The target is a protein from a flowering plant that contains an Fe2OG dioxygenase domain.

Target sequence: MAEAEKADRIAKRRKMGDRKAAEKWPLIKPKKNLQITRLKDTDLFTVQDFFSSAESKAFVKAAESIGFAHQGSLGPTHGEAYRDNDRLSVNDPVLANAVWESGLSKLFSDIKIRGKVAVGLNPNIRFYRYKAGQRFGRHIDESVNLGDGKRTHYTLLIYLSGATKAKTKTDPNSQKDSSSEPLVGGETVFYGPRNSVVADVAPVEGMALLHIHGDKCMLHEARNVTKGVKYIFRSDVCFA

The binding site consists mostly of loops, with some neighboring strand residues. The binder is a 73-residue minibinder with three helices.

Starting binder sequence: SDEAENISDEQKQVMLERFKELRAKAIAVQLGEAEDGEDGRPTQAQYVELMALRRTLRPHMSEEELEAFAEAQ

The predicted pose of the binder on its target:
Amino acid sequence: MAEAEKADRIAKRRKMGDRKAAEKWPLIKPKKNLQITRLKDTDLFTVQDFFSSAESKAFVKAAESIGFAHQGSLGPTHGEAYRDNDRLSVNDPVLANAVWESGLSKLFSDIKIRGKVAVGLNPNIRFYRYKAGQRFGRHIDESVNLGDGKRTHYTLLIYLSGATKAKTKTDPNSQKDSSSEPLVGGETVFYGPRNSVVADVAPVEGMALLHIHGDKCMLHEARNVTKGVKYIFRSDVCFA
Amino acid sequence: SDEAENISDEQKQVMLERFKELRAKAIAVQLGEAEDGEDGRPTQAQYVELMALRRTLRPHMSEEELEAFAEAQ
């Protein structure tokens, strides 16, 4: 009796959270004249201003409204790759397609992998939040079979916080909590042979980062955040 | 020659089983399905081992294995 009532209360809380998750993701405007920076040919590149500041902030607001769950070990004491961040996972093919069709698909028009072409994003979208002291140690991302002949080959990260072009805080009364501080740290760092640094990518609000994964994936990490909060939209580019 | 391209069928099978094991752990972490604790997540050394196994095995993989593991060529 008590267990059934406890389970029912838990189910009701999850159902309410799911309703919030289904309400509103921001509308994504068409992207034109995207600026690409190739850090390693087509294997690793960034895209400036893929999301606008307004879009980035709206995604953060929506994700925080749903809520994140902590993901992490109790520290590096067990030999596992250190992971300490917060995660929100949603299965949303409409959002995935909206991001893909907004301008991302054109960036992959000349990329083929084993004769297959990019066809969309993984509908399993993940949002990550890194507060001060949080990080994700060195790892690689694997290609995943999604069924229907689709397989992932690229990681997509879109920084939803980080450096901005011009906004400075000139009003002392706008100082709030740590989430309003400028982001410091949280770089995505890629390693090559003998732990050489191939790229050191600082978070920039609205910037997309794309890197090939699976057999060509470079060892990489998310360095710890020292101030502010890092938010990331994560999906994968699917090929067929 | 001076590389591991001459591995026995038995060595290949041992490496392949280890590769599959480590890859499954990495995928579980990626999907948020990894269990806490030592056996649920790859260590940093195990990620490096996974990369080394892939490099050694790739020349010996069949077309079916390449397709199964989504190798980019």

A target loop running from Arg138 to Val144 places nonpolar Ile140 close to acidic Asp141 and Glu142. The binder's first two helices lie against this loop, while its third meets a charged patch that includes target Arg114, Arg151 and Asp215. All structures and binding effects described here come from computed models of the interface rather than from measurement. Each variant is made from the running best and compared with it.

## Variant 1: Gln30Leu and Glu71Thr

Under Gln30Leu and Glu71Thr, predicted affinity moves sharply downward. In the starting design, binder Gln30 on helix 1 rests against target Asp141 and hydrogen-bonds to the backbone of Glu142. Binder Glu71 on helix 3 sits beside the like-charged target Asp215. The variant cannot be placed reliably on the target, so its contacts are unknown. Leucine cannot make glutamine's side-chain hydrogen bond, but either substitution could be responsible. Neither is kept.

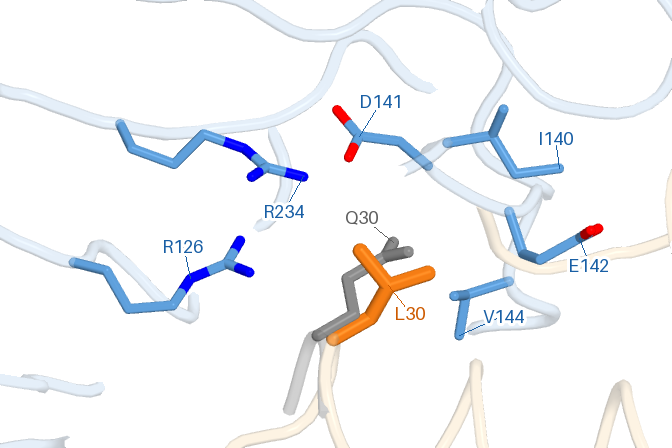
Gln30Leu is overlaid on the earlier pose near target Arg126, Asp141 and Glu142, with the old side chain gray, the new one orange and target residues blue. These views use one predicted model apiece and draw its polar contacts as dashes; only those that persist from model to model count as bonds in the text.

## Variant 2: Gln44Lys

What Gln44Lys produces is much weaker predicted binding. Binder Gln44, on helix 2, lies against target Arg138. Lysine would bring a positive charge beside that arginine, so repulsion is a plausible cause, although there is no dependable model of the new complex. Glutamine stays.

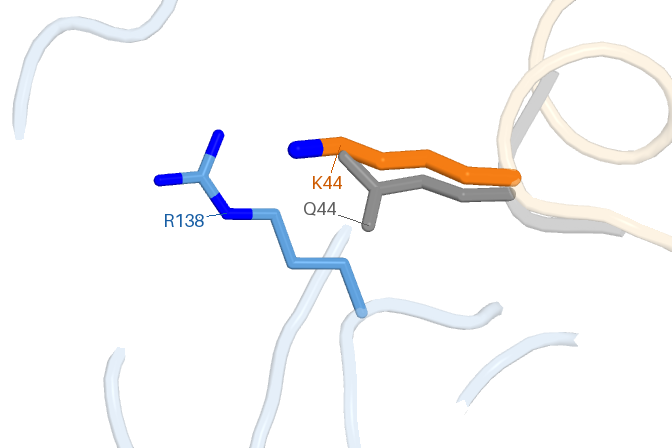
Gln44Lys is overlaid on the earlier pose beside target Arg138.

## Variant 3: Leu31Tyr

Swap in Leu31Tyr and the design ends up a stronger predicted binder. Leucine at this helix 1 position contributes only a hydrogen bond from its backbone to target Arg87. Tyrosine retains that bond, adds one to Asn122, and lies against Asn124, Arg126 and Val144. Its broad ring and polar tip appear to suit this mixed surface. This variant becomes the running best.

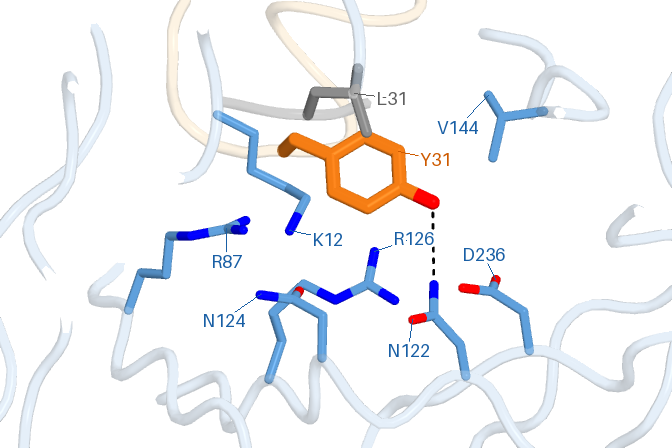
Leu31Tyr is shown among target Arg87, Asn122, Asn124, Arg126 and Val144.

## Variant 4: Gln30Phe

Under Gln30Phe, computed affinity falls steeply, and the binder's placement becomes uncertain. This time position 30 changes alone. Phenylalanine is bulkier than glutamine and has no amide to offer the backbone of target Glu142, so crowding or a lost hydrogen bond could explain the result. The substitution is dropped.

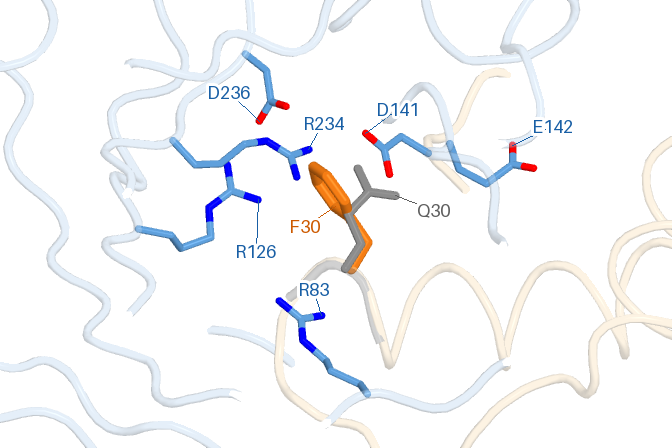
Gln30Phe is overlaid on the earlier pose near target Arg126, Asp141 and Glu142.

## Variant 5: Arg54Ile and Ala68Leu

Together, Arg54Ile and Ala68Leu produce far weaker modelled binding. Binder Arg54 on helix 2 forms a salt bridge with target Glu142 and touches Asp215, while Ala68 on helix 3 hydrogen-bonds through its backbone to target Arg151. No trustworthy pose emerges for the variant. Removing a positive charge from between two acids is probably costly, though the larger leucine may also interfere. Both are discarded.

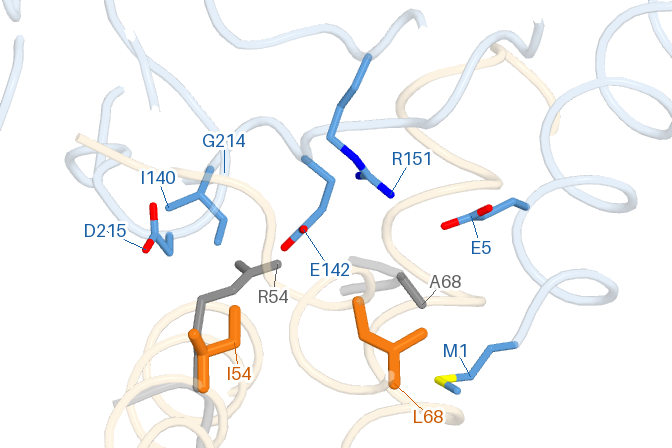
Arg54Ile and Ala68Leu are overlaid on the earlier pose near target Glu142, Arg151 and Asp215.

## Variant 6: Gln30Val

Swap in Gln30Val and the binder is predicted to be much weaker, again without a well-defined pose. Valine is small, so excess bulk cannot explain every loss at this position. Leucine, phenylalanine and valine all lack the amide, suggesting that its hydrogen bond to the target backbone matters. Gln30 remains.

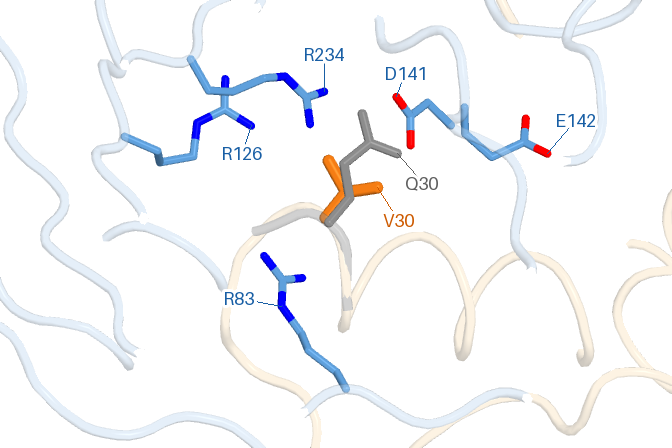
Gln30Val is overlaid on the earlier pose near target Arg126, Asp141 and Glu142.

## Variant 7: Glu71Phe

Under Glu71Phe, predicted affinity hardly moves. In the running best, binder Glu71 forms a salt bridge with target Arg151, touches His153 and makes a backbone hydrogen bond to Arg114. Phenylalanine exchanges these for contact with Asp215. Elsewhere, binder Gln44 and Leu50 gain contact with target Glu80 and Glu142, respectively. The gains may offset the losses, or position 71 may contribute little. The running best is unchanged.

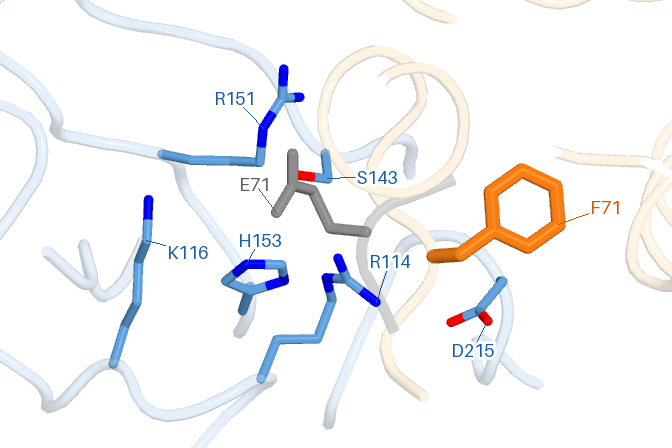
Glu71Phe is shown with target Arg114, Arg151, His153 and Asp215.

## Variant 8: Tyr47Pro and Glu71Asp

What Tyr47Pro and Glu71Asp produce is essentially unaltered predicted binding. Binder Tyr47 on helix 2 rests on target His139 and Ile140; proline meets Ala81, His139 and Leu219 in a shifted pose. Aspartate at binder position 71 preserves the salt bridge to target Arg151.

The shift brings binder Ile27 and Tyr31 against target Arg14, and Tyr31 trades its Asn124 contact for a hydrogen bond to Asp236. Salt bridges from binder Arg58 and Glu67 to target Asp215 and Lys116 are lost. Proline usually strains a helix, so its tolerance here may depend on this rearrangement. Neither substitution is carried forward.

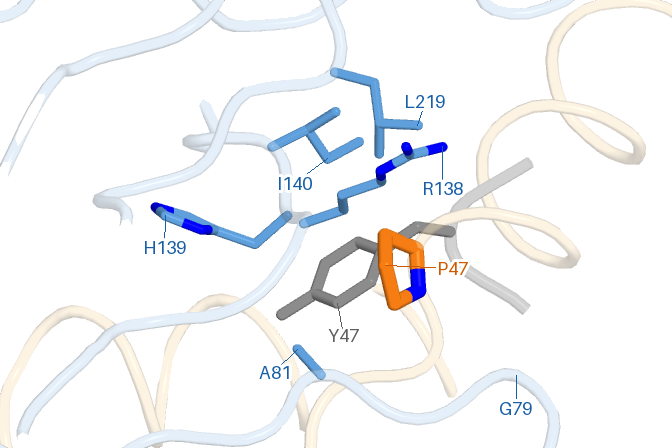
Tyr47Pro is shown with target Ala81, His139, Ile140 and Leu219.

## Variant 9: Tyr47Gln

Swap in Tyr47Gln and the design ends up a far weaker binder by prediction, with no reliable placement. Tyrosine and proline both offer a ring with nonpolar surface to the patch around target His139. Flexible, polar glutamine probably covers that patch poorly. Tyr47 is retained.

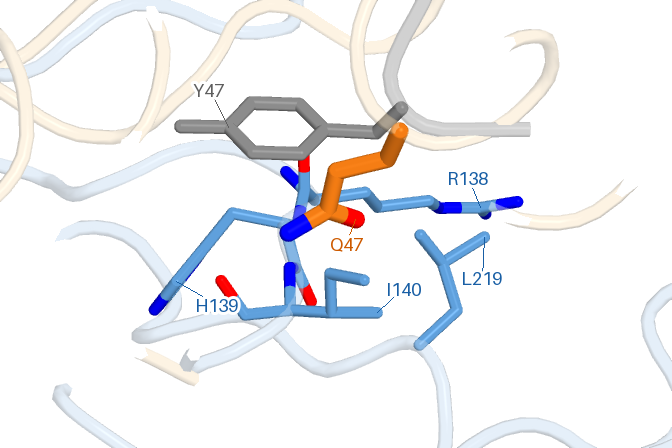
Tyr47Gln is overlaid on the earlier pose near target His139, Ile140 and Leu219.

## Variant 10: Ile27Val and Glu38Pro

Under Ile27Val and Glu38Pro, predicted affinity moves upward. On helix 1, valine keeps isoleucine's contacts with target Glu142 and Val144 and adds Arg14. Binder Glu38, in a loop, has no consistent partner, and proline only grazes target Glu80.

Binder Glu63 now lies against target Arg114 and the like-charged Asp215. Meanwhile, binder Tyr31, Glu67 and Ala68 lose their respective interactions with target Arg126, Lys116 and Arg151. These exchanges do not clearly explain the gain. Valine may fit better or proline may stiffen the loop, but their effects cannot be separated. Both join Tyr31 in the running best.

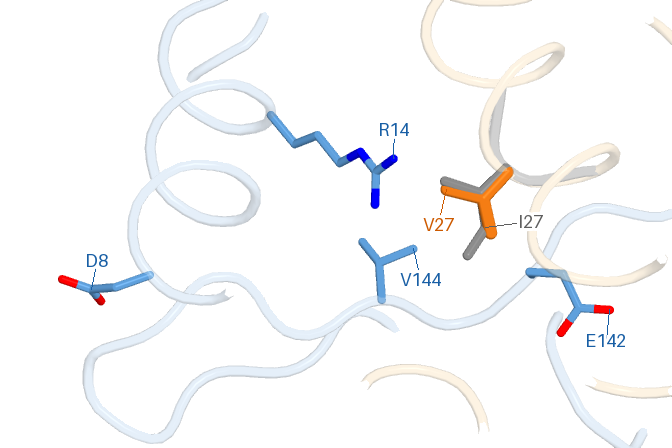
Ile27Val is shown with target Arg14, Glu142 and Val144.

## Variant 11: Gln44Arg and Leu50His

Gln44Arg with Leu50His produces much weaker computed binding. On helix 2 of the running best, Gln44 touches target Ala81 and Arg138, and Leu50 touches Ile140. The variant's contacts cannot be assigned with confidence. Arginine could repel Arg138, as proposed for lysine, while histidine puts a polar ring against a nonpolar partner. Neither is kept.

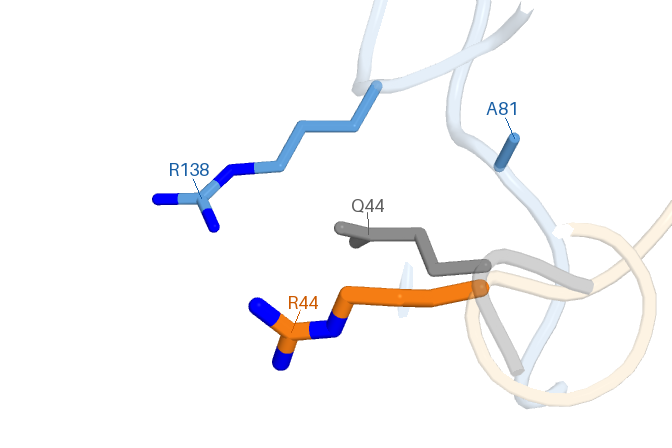
Gln44Arg is overlaid on the earlier pose near target Ala81 and Arg138.

## Variant 12: Arg54His and Glu67Ala

Swap in Arg54His and Glu67Ala and the binder is expected to be far weaker. It adopts a different pose, in which histidine touches target Ile140 and hydrogen-bonds to Glu142, replacing arginine's salt bridge and Asp215 contact. On helix 3, alanine loses the salt bridges that Glu67 makes with target Arg114 and Arg151. Lost charge pairing at either position could account for the decline. Both original residues stay.

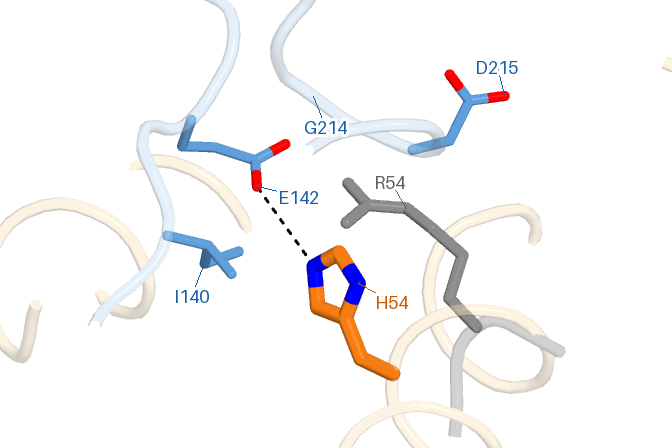
Arg54His is shown with target Ile140, Glu142 and Asp215.

## Variant 13: Val27Ser and Tyr31Trp

Under Val27Ser and Tyr31Trp, modelled affinity drops a long way. Where valine meets target Arg14, Glu142 and Val144, serine only brushes Glu142. Tryptophan keeps tyrosine's contacts with Arg14 and Val144 and reaches Leu146, but the backbone hydrogen bond to Arg87 disappears. Both reduced packing and the missing bond may contribute, and the pair is discarded.

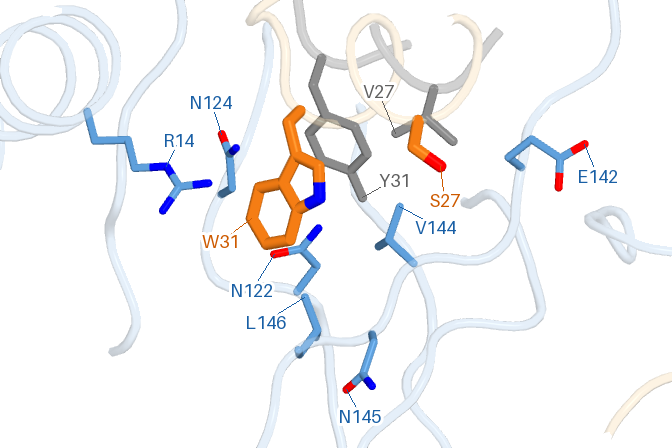
Val27Ser and Tyr31Trp are shown with target Arg14, Glu142, Val144 and Leu146.

## Variant 14: Tyr31Gln and Glu63Met

What Tyr31Gln and Glu63Met produce is weaker predicted binding. Glutamine gives up tyrosine's packing and backbone hydrogen bond, making only glancing contact with target Arg87, Asn124 and Val144. On helix 3, methionine preserves Glu63's contacts with target Arg114 and Asp215 while removing a like-charge pairing. Loss of the ring therefore seems the likelier cause, though it is not tested alone. The running best stands.

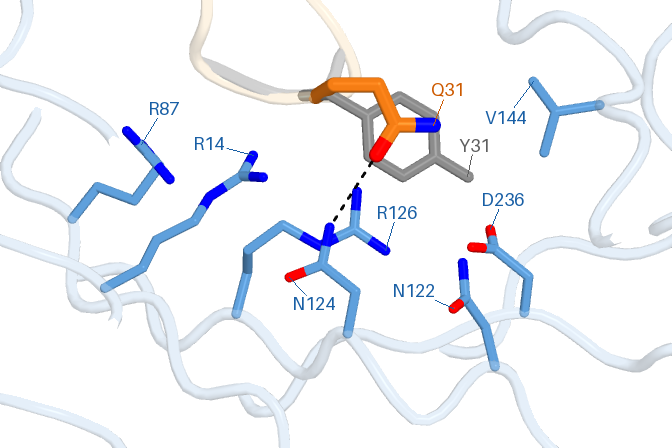
Tyr31Gln is shown with target Arg14, Arg87, Asn124 and Val144.

## Variant 15: Arg41Ala

Swap in Arg41Ala and the design is predicted to bind much like the running best. Binder Arg41, in a loop, hydrogen-bonds to the backbone of target Gly72 and touches Ser73, but also lies near positively charged Arg83. Alanine makes no lasting contact, and binder Gln44 loses touch with target Ala81. Relief of repulsion may balance these losses. The substitution is not adopted.

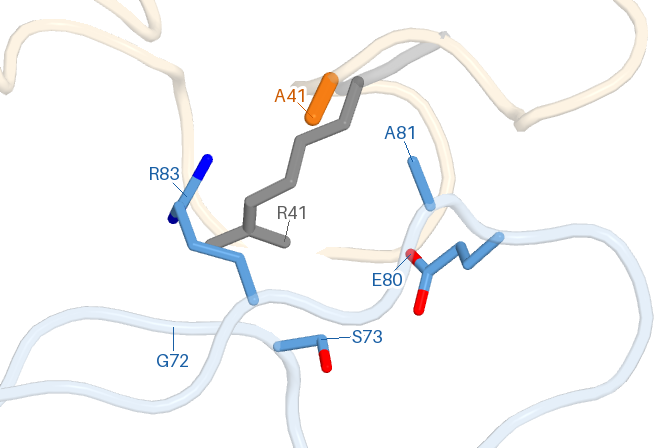
Arg41Ala is shown with target Gly72, Ser73 and Arg83.

## The final design

The overall best is variant 10, which carries Ile27Val, Leu31Tyr and Glu38Pro. Its interface is modelled with confidence, and its predicted binding is far better than that of the starting design.

Final binder sequence: SDEAENISDEQKQVMLERFKELRAKAVAVQYGEAEDGPDGRPTQAQYVELMALRRTLRPHMSEEELEAFAEAQ

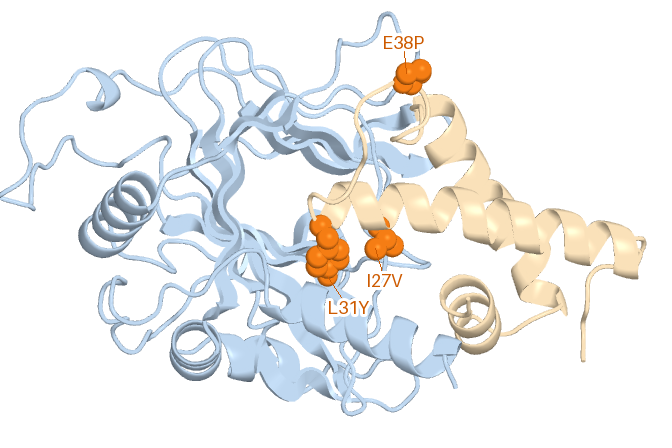
The final complex is shown with the target pale blue, the binder pale orange, and the Ile27Val, Leu31Tyr and Glu38Pro side chains as orange spheres.

The predictions favor a binder that holds the target's Arg138 to Val144 loop with both polar and nonpolar groups. Single substitutions give the clearest support to binder Gln30 for hydrogen bonding to the loop's backbone, Tyr31 for packing near Val144, neutral Gln44 beside Arg138, and a ring such as Tyr47 against His139.

Paired substitutions suggest, less firmly, nonpolar side chains at binder positions 27 and 50, proline at 38, arginine at 54 facing target Glu142, and glutamate at 67 facing target Arg114 and Arg151. Binder positions 41 and 71 appear more forgiving. The predictions argue against hydrophobic replacements at 30, positive charge at 44, glutamine in place of either interface tyrosine, and changes that remove the salt bridges at 54 and 67.